User: The target is an HMA domain-containing protein from Hyphomicrobiales.

Target sequence: MTTDKIEVTIRIDKKEARSLGEVVGDLKLKGLEQVQSHERFMIVNGTVNPDALDALRAVKGVASVRKDVAYKPQAN

Starting nanobody, numbered sequentially: QVQLQESGGGLVQAGGSLRLSCAVSGSYVIVLRMGWYRQAPGKQREFVASISITGRTKYRDSVKGRFTISRDNAKNTVYLQMNSLKPEDTAVYYCNAGILYLYEGDEQKDYWGQGTQVTVSS

In silico complex, binder last:
């Protein structure tokens, strides 16, 4: 049974004084899982319960949290 | 510039196996998801399998248990291990990737490979 988790892309503010690892630690405390960090680009990917999206957005240093786009039908 | 390079197609007897590969090249991109579609003559292209950047997979029901998708994030390469192949698996298999361009804001674009033929003889 899935937990209805969604895939997200999180951009970290380039002006953030804390390390990426510290921000990711806070994100994990708010429910982010399966974390993939892209330190070169200050981007973090992971999975989360949709109910926690606002909690992720509130973490200091987070510039944005966006849902990853699902596969499109072959019609395009 | 992003390019998808497929390999691994061919002819195989029913019950046999093939492994498809697709490598995504490009600078300043994050490959959010990769997957495979297939198209047999006279039919619409259909979803086969996908894998997200976090490793979550989806499969068409008719291939569950026989096909396994995996990815190597260091190489931006997706693999499709196809076991217990049946004649109805015969199709051109297309690699698809959903790619985040780091220079174009948060724009996500889909890219397609040229396709590789898989033929399963009875």
């Amino acid at each position: 049974m899935t937990t209805d988790k969604i895939e997200v892309t999180i951009r970290i503010d380039k002006k953030e004084a804390r390390s990426l690892g510290e921000v990711v630690g806070d994100l994990k405390l708010k429910g982010l899982e399966q974390v993939q960090s892209h330190e070169r680009f200050m981007i973090v990917n992971g999975t989360v319960n949709p109910d926690a999206l606002d909690a992720l957005r509130a973490v200091k240093g987070v510039a944005s949290v966006r849902k990853d786009v699902a596969y499109k039908p072959q019609a395009n | 510039q992003v390019q998808l390079q497929e390999s691994g197609g061919g002819l195989v007897q029913a019950g046999g196996s093939l492994r498809l590969s697709c490598a995504v090249s490009g600078s300043y991109v994050i490959v959010l998801r990769m997957g495979w579609y297939r198209q047999a003559p006279g039919k619409q292209r259909e979803f086969v399998a996908s894998i997200s950047i976090t490793g979550r997979t989806k499969y068409r029901d008719s291939v569950k248990g026989r096909f396994t998708i995996s990815r190597d994030n260091a190489k931006n390469t997706v693999y499709l291990q196809m076991n217990s192949l049946k004649p109805e698996d015969t199709a051109v298999y297309y690699c698809n990737a959903g790619i985040l361009y780091l220079y174009e804001g948060d724009e996500q674009k889909d890219y397609w490979g040229q396709g590789t033929q898989v033929t399963v003889s009875s």

Expert: All structures and binding effects here are computed; none of these binders has been made or tested.

User: Round 1 is Asn96Ser and Leu100Ser in the nanobody's CDR3. Asn96 has no steady contact, and Leu100 grazes target Thr9 and Ile43. What happens?

Expert: Predicted affinity decreases, and no reliable pose emerges, so the parent stays. Serine may be too small and polar beside target Ile43, though either mutation could be responsible.

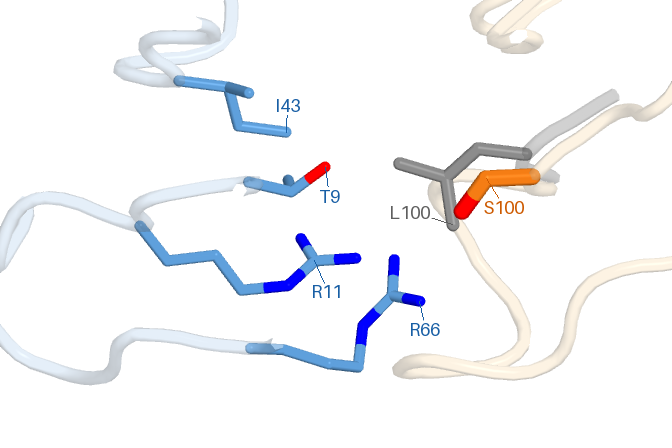
Leu100Ser near target Thr9 and Ile43, with the old side chain gray, the new one orange and target residues blue. Only one of the repeated predictions is pictured each time, with dashes for its possible hydrogen bonds; only those that persist from model to model count as bonds in the text.

User: Round 2 makes Tyr28Asn, Ile30Val and Arg33Lys in CDR1. Tyr28 rests on target Phe41, Ile30 on His38, Phe41 and Ile43, and Arg33 on Tyr71.

Expert: The parent is kept, as predicted affinity decreases. The binding position becomes uncertain. Shrinking both residues that cover target Phe41 plausibly sacrifices hydrophobic packing.

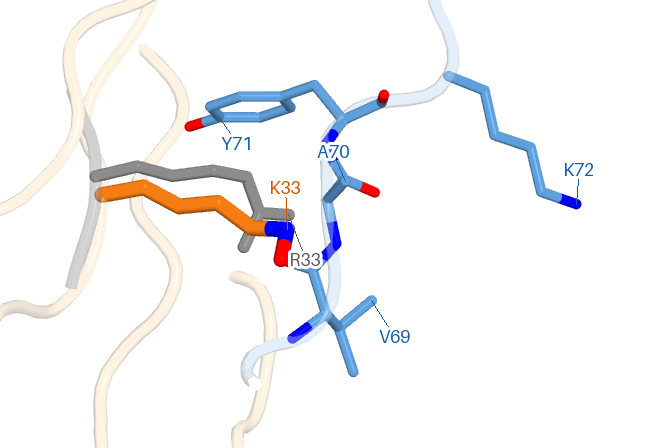
Arg33Lys near target Val69, Ala70 and Tyr71.

User: Round 3 changes three of those same sites: Ile30Pro, Arg33Tyr and Leu100Glu. How does that fare?

Expert: Predicted affinity decreases, and the set is dropped. Pro30 keeps target His38 and Phe41 but loses Ile43, Tyr33 meets Ala70 instead of Tyr71, and Glu100 lies against Thr9. Binder Asp106 loses its salt bridge to target Arg11. These losses may outweigh gains elsewhere, including binder Asp110 and Trp112 reaching target Tyr71.

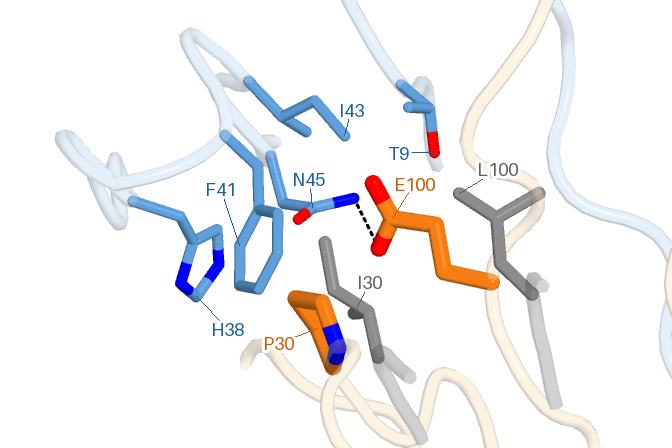
Ile30Pro and Leu100Glu near target Thr9, His38, Phe41 and Ile43.

User: Round 4 pairs Ile53Leu in CDR2 with Gly105Asp in CDR3. Ile53 touches target Asn45, and Gly105's backbone hydrogen-bonds to target Arg11.

Expert: Predicted affinity decreases, with no dependable pose, and neither is kept. Aspartate might seem suited to a nearby arginine, but replacing glycine also restricts the backbone, which could disturb the loop.

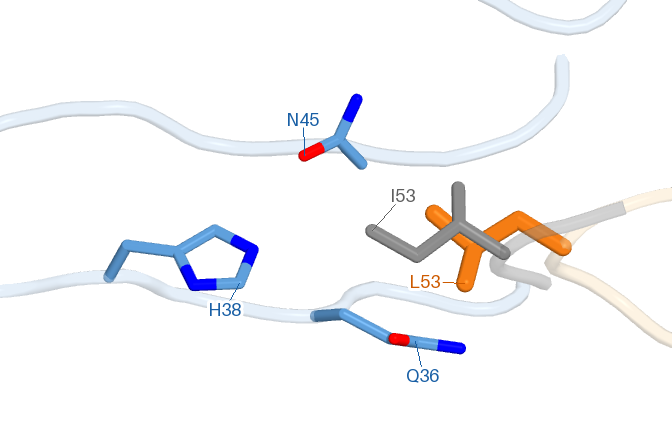
Ile53Leu near target Gln36, His38 and Asn45.

User: Round 5 brings Arg33Ala, Met34Leu and Thr54Arg. Arg33 lies on target Tyr71, and Met34 lacks a steady partner. Thr54, in CDR2, hydrogen-bonds to target Glu7 and nestles against Gln34, Gly46 and Thr47.

Expert: With these, predicted affinity decreases, so the parent stands. The model cannot settle on a pose. Arginine may be too large for threonine's niche, and alanine probably cannot reach target Tyr71.

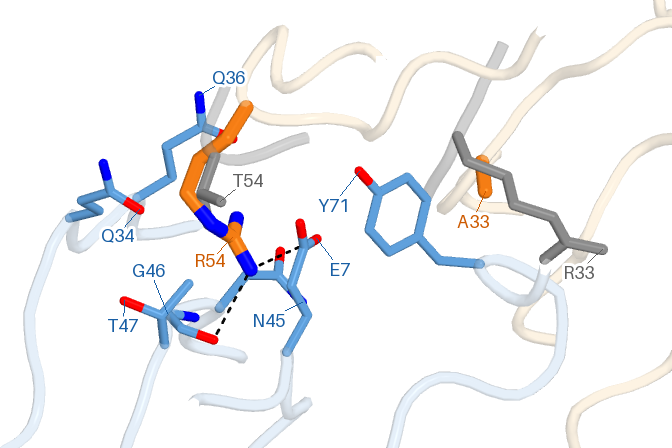
Thr54Arg and Arg33Ala near target Glu7, Gln34, Thr47 and Tyr71.

User: What about Leu32Phe and Asp106Glu in round 6? Leu32, in CDR1, contacts target Asp68, while Asp106, in CDR3, forms salt bridges with target Arg11 and Arg66.

Expert: Predicted affinity decreases sharply, and both are discarded. No convincing pose remains. Charge is conserved, so the trouble may be shape: a bulkier ring, a longer acid, or both.

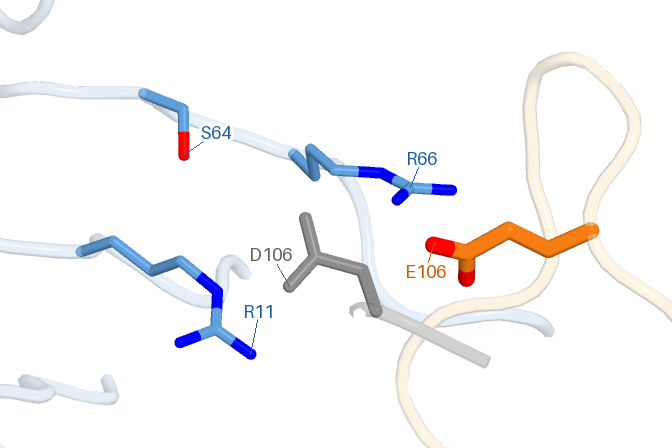
Asp106Glu laid onto the parent's pose, near target Arg11 and Arg66.

User: Round 7 tries Leu32Ile, Gly105Leu and Asp110Ala. Leu32 touches target Asp68, Gly105 bonds to Arg11, and Asp110 has no lasting contact.

Expert: The parent holds, because predicted affinity decreases. Ile32 still meets target Asp68, and Ala110 stays unengaged. Leu105 trades the backbone hydrogen bond for packing against target Arg11, Phe41 and Ile43. That may be a poor exchange, though the contacts give no clear explanation.

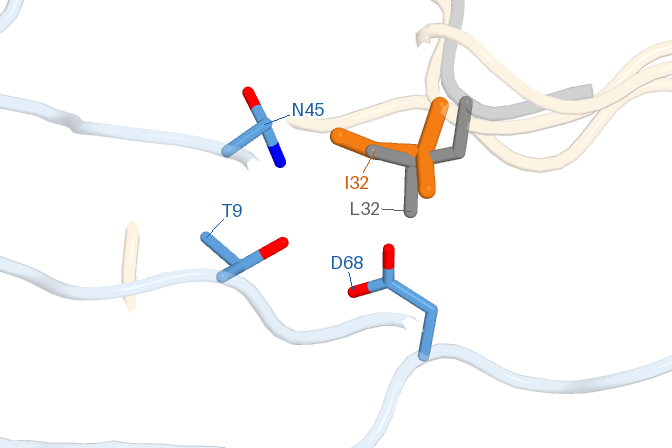
Leu32Ile near target Thr9, Asn45 and Asp68.

User: Round 8 combines Leu32Thr, beside target Asp68, with Ser50Arg and Arg56Ser in CDR2. Ser50 just brushes target Tyr71. Arg56 forms a salt bridge with target Glu7 and hydrogen-bonds to Lys5's backbone.

Expert: Predicted affinity decreases steeply, and all are rejected. The pose is unresolved. Serine cannot replace that salt bridge, which is one likely cost among three simultaneous changes.

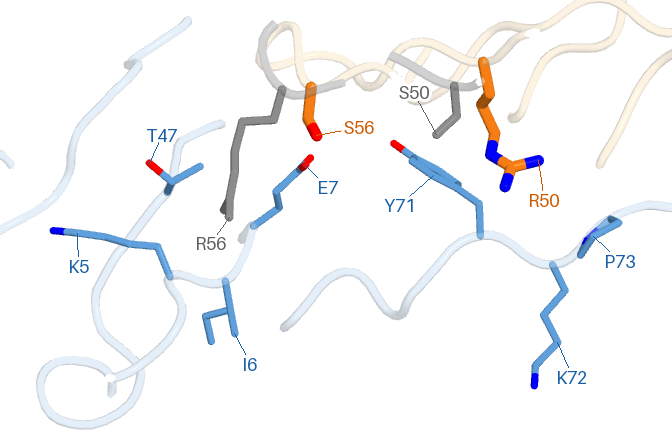
Arg56Ser and Ser50Arg near target Lys5, Glu7 and Tyr71.

User: Round 9 is Tyr28Phe and Gly98Leu. Tyr28 leans on target Phe41, while Gly98, in CDR3, makes no steady contact.

Expert: Predicted affinity increases, and both enter the parent. Phe28 keeps target Phe41, and Leu98 now reaches Val69. Binder Gln108 adds a hydrogen bond to target Lys67's backbone, and binder Lys58 picks up target Tyr71 as binder Tyr37 leaves it. Covering valine with a hydrophobic side chain plausibly helps, although neither mutation is tried alone.

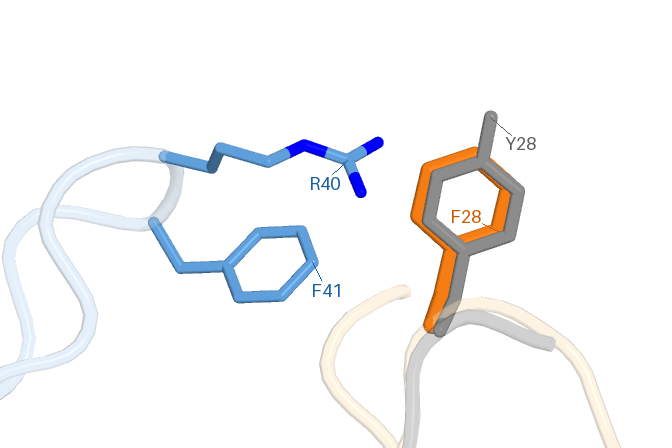
Tyr28Phe near target Arg40 and Phe41.

User: Round 10 makes Ser52Asp in CDR2 and Gln108Pro in CDR3. Ser52 hydrogen-bonds to target Glu7, and Gln108 to the backbone of target Lys67 and Val69.

Expert: There is a large decrease in predicted affinity, without a trustworthy pose, so neither stays. Aspartate would likely repel target Glu7, and proline cannot supply glutamine's hydrogen bonds.

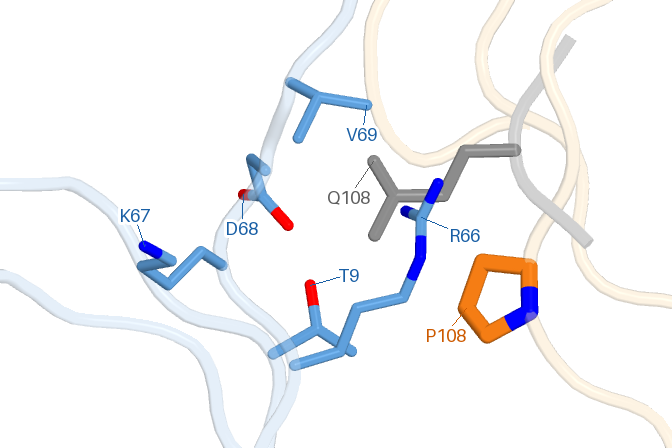
Gln108Pro near target Lys67, Asp68 and Val69.

User: Round 11 has Ser52Ala, Ile53Val and Glu107Arg. Ser52 bonds to target Glu7, Ile53 touches Asn45, and Glu107 has no regular partner.

Expert: All three carry forward, as predicted affinity increases. Ala52 rests against target Glu7 without the hydrogen bond, Val53 keeps Asn45, and Arg107 stays unengaged. Binder Gly105 switches its backbone bond from target Arg11 to Arg66, while binder Asp106 loses its bridge to Arg66 and Phe28 loses target Phe41. These shifts don't explain the gain, but serine's hydroxyl appears dispensable.

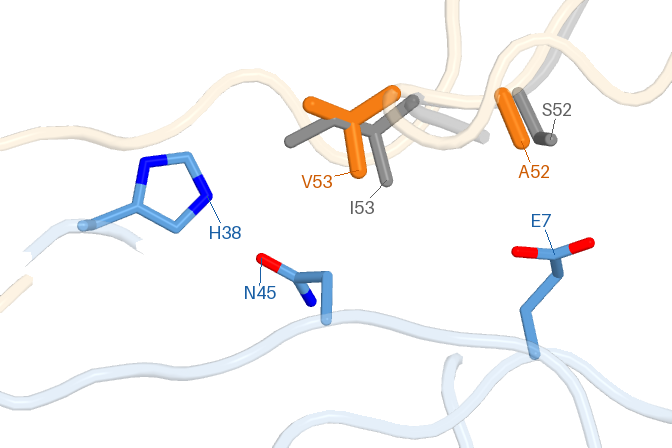
Ile53Val and Ser52Ala near target Glu7, His38 and Asn45.

User: Round 12 tries Leu32Thr, Gly35Tyr and Arg56Glu. Leu32 meets target Asp68, Gly35 has no steady contact, and Arg56 holds target Lys5 and Glu7.

Expert: Predicted affinity decreases greatly, leaving the parent unchanged. No firm pose is found. Reversing the charge opposite target Glu7 probably turns attraction into repulsion, though Leu32Thr, shared with round 8, could also contribute.

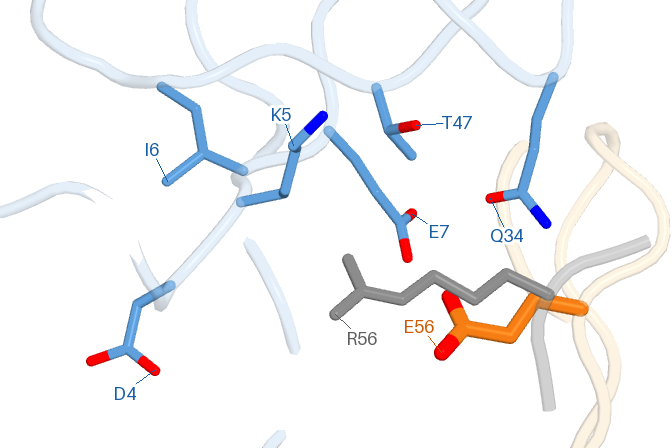
Arg56Glu near target Lys5 and Glu7.

User: Round 13 changes CDR3 with Ile99Val, Tyr101Leu and Leu102Val. Only Leu102 has steady contacts, with target Phe41 and Ile43.

Expert: Predicted affinity increases, making this the parent. Val102 keeps target Phe41 but gives up Ile43, and Val99 and Leu101 remain unengaged. Smaller side chains may let the loop sit better, but no new contact at these positions accounts for the gain.

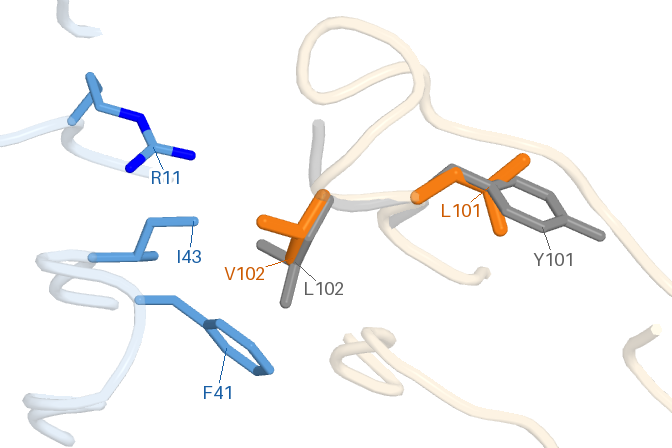
Leu102Val and Tyr101Leu near target Arg11, Phe41 and Ile43.

User: Round 14 is Phe28Glu, Ile30Leu and Leu98Ala. In this parent, Phe28 touches target Phe41, Ile30 covers His38, Phe41 and Ile43, and Leu98 meets Val69.

Expert: Predicted affinity decreases substantially, and the set is dropped. Glu28 swaps target Phe41 for a salt bridge with Arg40, Leu30 keeps the same partners, and Ala98 loses Val69. Binder Leu100 also leaves target Thr9 and Ile43. The new bridge, and one regained between binder Asp106 and target Arg66, apparently cannot repay the lost hydrophobic packing.

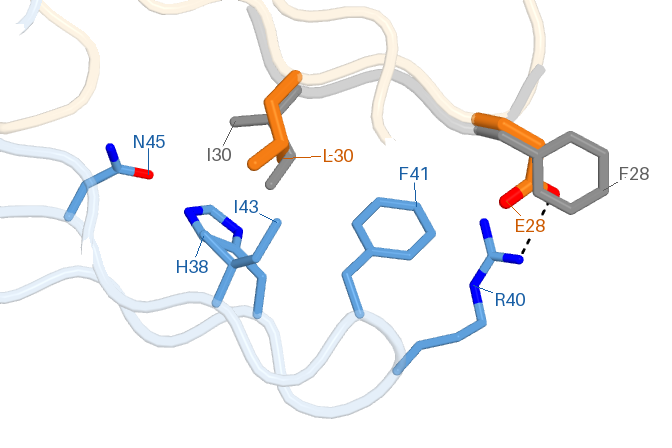
Ile30Leu and Phe28Glu near target His38, Arg40, Phe41 and Ile43.

User: How about Val29Ile, Lys58Asp and Leu98Tyr in round 15? Val29 skims target Phe41, Lys58 in CDR2 lies on Tyr71, and Leu98 on Val69.

Expert: Predicted affinity decreases, so none is adopted. Ile29 still only skims target Phe41, and Tyr98 keeps Val69, but Asp58 loses Tyr71, perhaps being too short to lie along the ring. Binder Arg33 also loses a hydrogen bond to target Val69's backbone, and binder Leu100 leaves target Ile43.

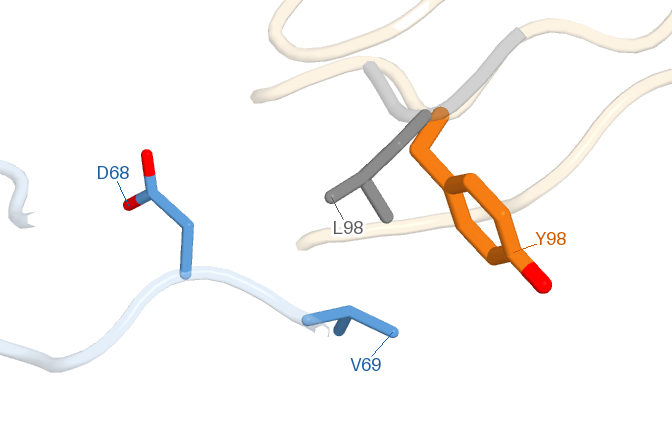
Leu98Tyr near target Asp68 and Val69.

User: Round 16 joins Val29Ile with Leu32Arg and Lys58Tyr, at the positions facing target Phe41, Asp68 and Tyr71, respectively.

Expert: A steep decrease in predicted affinity leaves the parent in place. The complex has no reliable pose. Although arginine could pair with target Asp68, position 32 may lack room for it, as the phenylalanine variant also suggests.

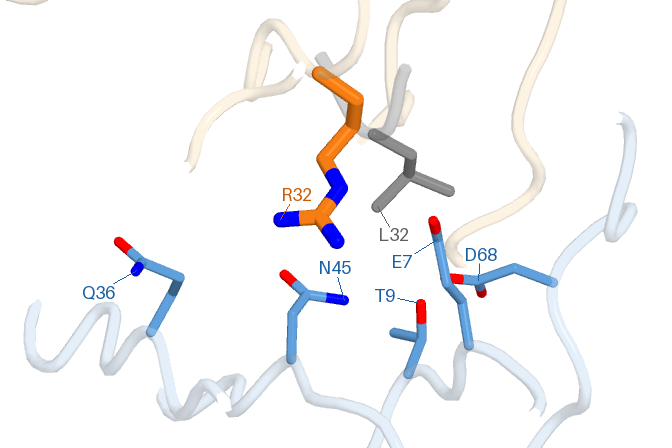
Leu32Arg near target Thr9, Asn45 and Asp68.

User: Round 17 makes Arg33Leu and Arg56Thr. Arg33 lies on target Tyr71 and bonds to Val69's backbone; Arg56 bridges to target Glu7 and bonds to Lys5's backbone.

Expert: Predicted affinity decreases sharply, and both arginines stay. Leu33 touches only target Ala70, while Thr56 hydrogen-bonds to Glu7 and Gln34. Binder Phe47 and Lys58 lose target Tyr71. Shorter, neutral residues seem unable to replace the arginines' reach and charge.

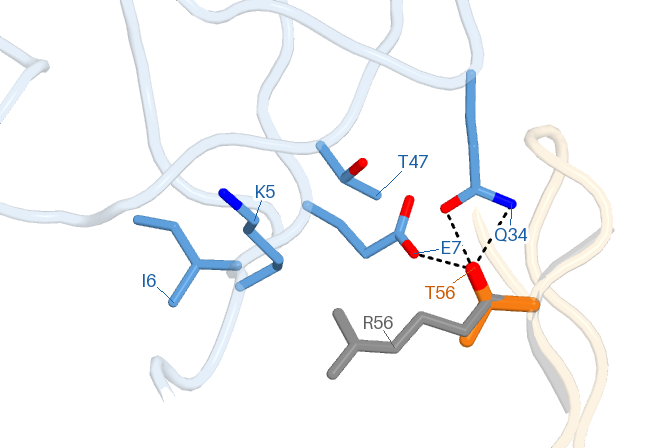
Arg56Thr near target Lys5, Glu7 and Gln34.

User: Round 18 tries Val29His, Arg33Lys and Val53Thr. Val29 grazes target Phe41, Arg33 holds Val69 and Tyr71, and Val53 touches Asn45.

Expert: Predicted affinity decreases by a wide margin, so the parent remains. His29 still only grazes target Phe41, and Thr53 adds a hydrogen bond to Gln36. Lys33 abandons its position's former partners for a salt bridge with target Glu7, while binder Thr54 loses its bond to Glu7. Keeping the charge may not be enough to preserve arginine's role.

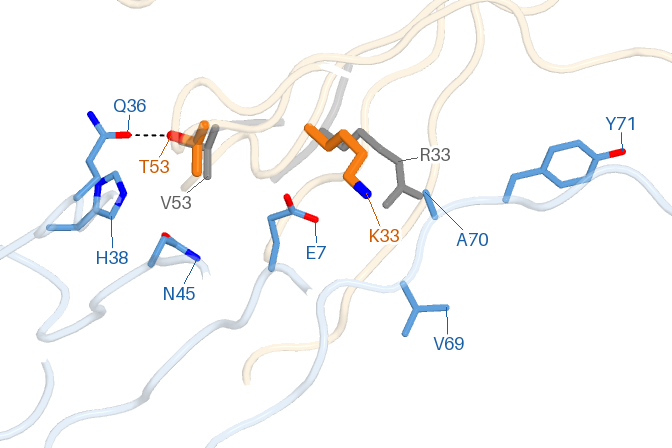
Val53Thr and Arg33Lys near target Glu7, Gln36, Asn45 and Tyr71.

User: Which design is best overall, and what does this target want?

Expert: The round 13 design has much higher predicted affinity than the start and a confidently modelled interface. It carries Tyr28Phe, Ser52Ala, Ile53Val, Gly98Leu, Ile99Val, Tyr101Leu, Leu102Val and Glu107Arg.

Final sequence: QVQLQESGGGLVQAGGSLRLSCAVSGSFVIVLRMGWYRQAPGKQREFVASIAVTGRTKYRDSVKGRFTISRDNAKNTVYLQMNSLKPEDTAVYYCNALVLLVYEGDRQKDYWGQGTQVTVSS

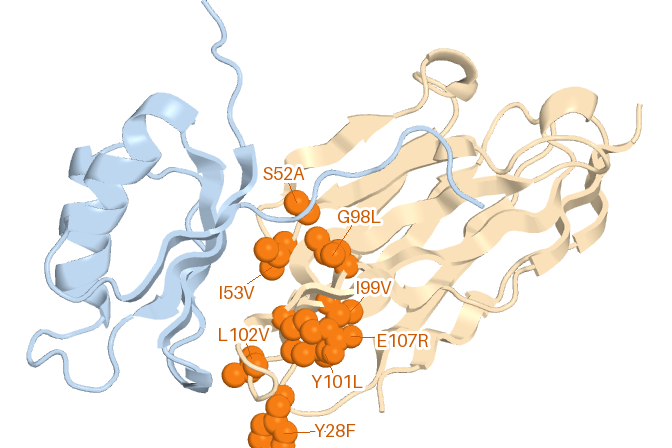
The final complex, with the target pale blue, the binder pale orange and side chains differing from the start as orange spheres.

The predictions favor hydrophobic cover for target Phe41 and Ile43, supplied by binder Phe28, Ile30, Leu100 and Val102, with Leu98 on target Val69. Around target Glu7, they favor a small neutral residue at binder position 52, threonine at 54 and arginine at 56. Binder Asp106 pairs with target Arg11, beside a flexible Gly105.

Along the target's C-terminal loop, the favored binder residues are Leu32 against Asp68, Arg33 and Lys58 against Tyr71, and Gln108 bonding to the backbone. Binder framework residues Tyr37, Arg45 and Phe47 add backbone hydrogen bonds farther along.

Because mutations come in groups, individual preferences remain inferences. The predictions argue against acids facing target Glu7, replacing binder Arg33, Arg56 or Leu32, and trading hydrophobic packing for an extra salt bridge.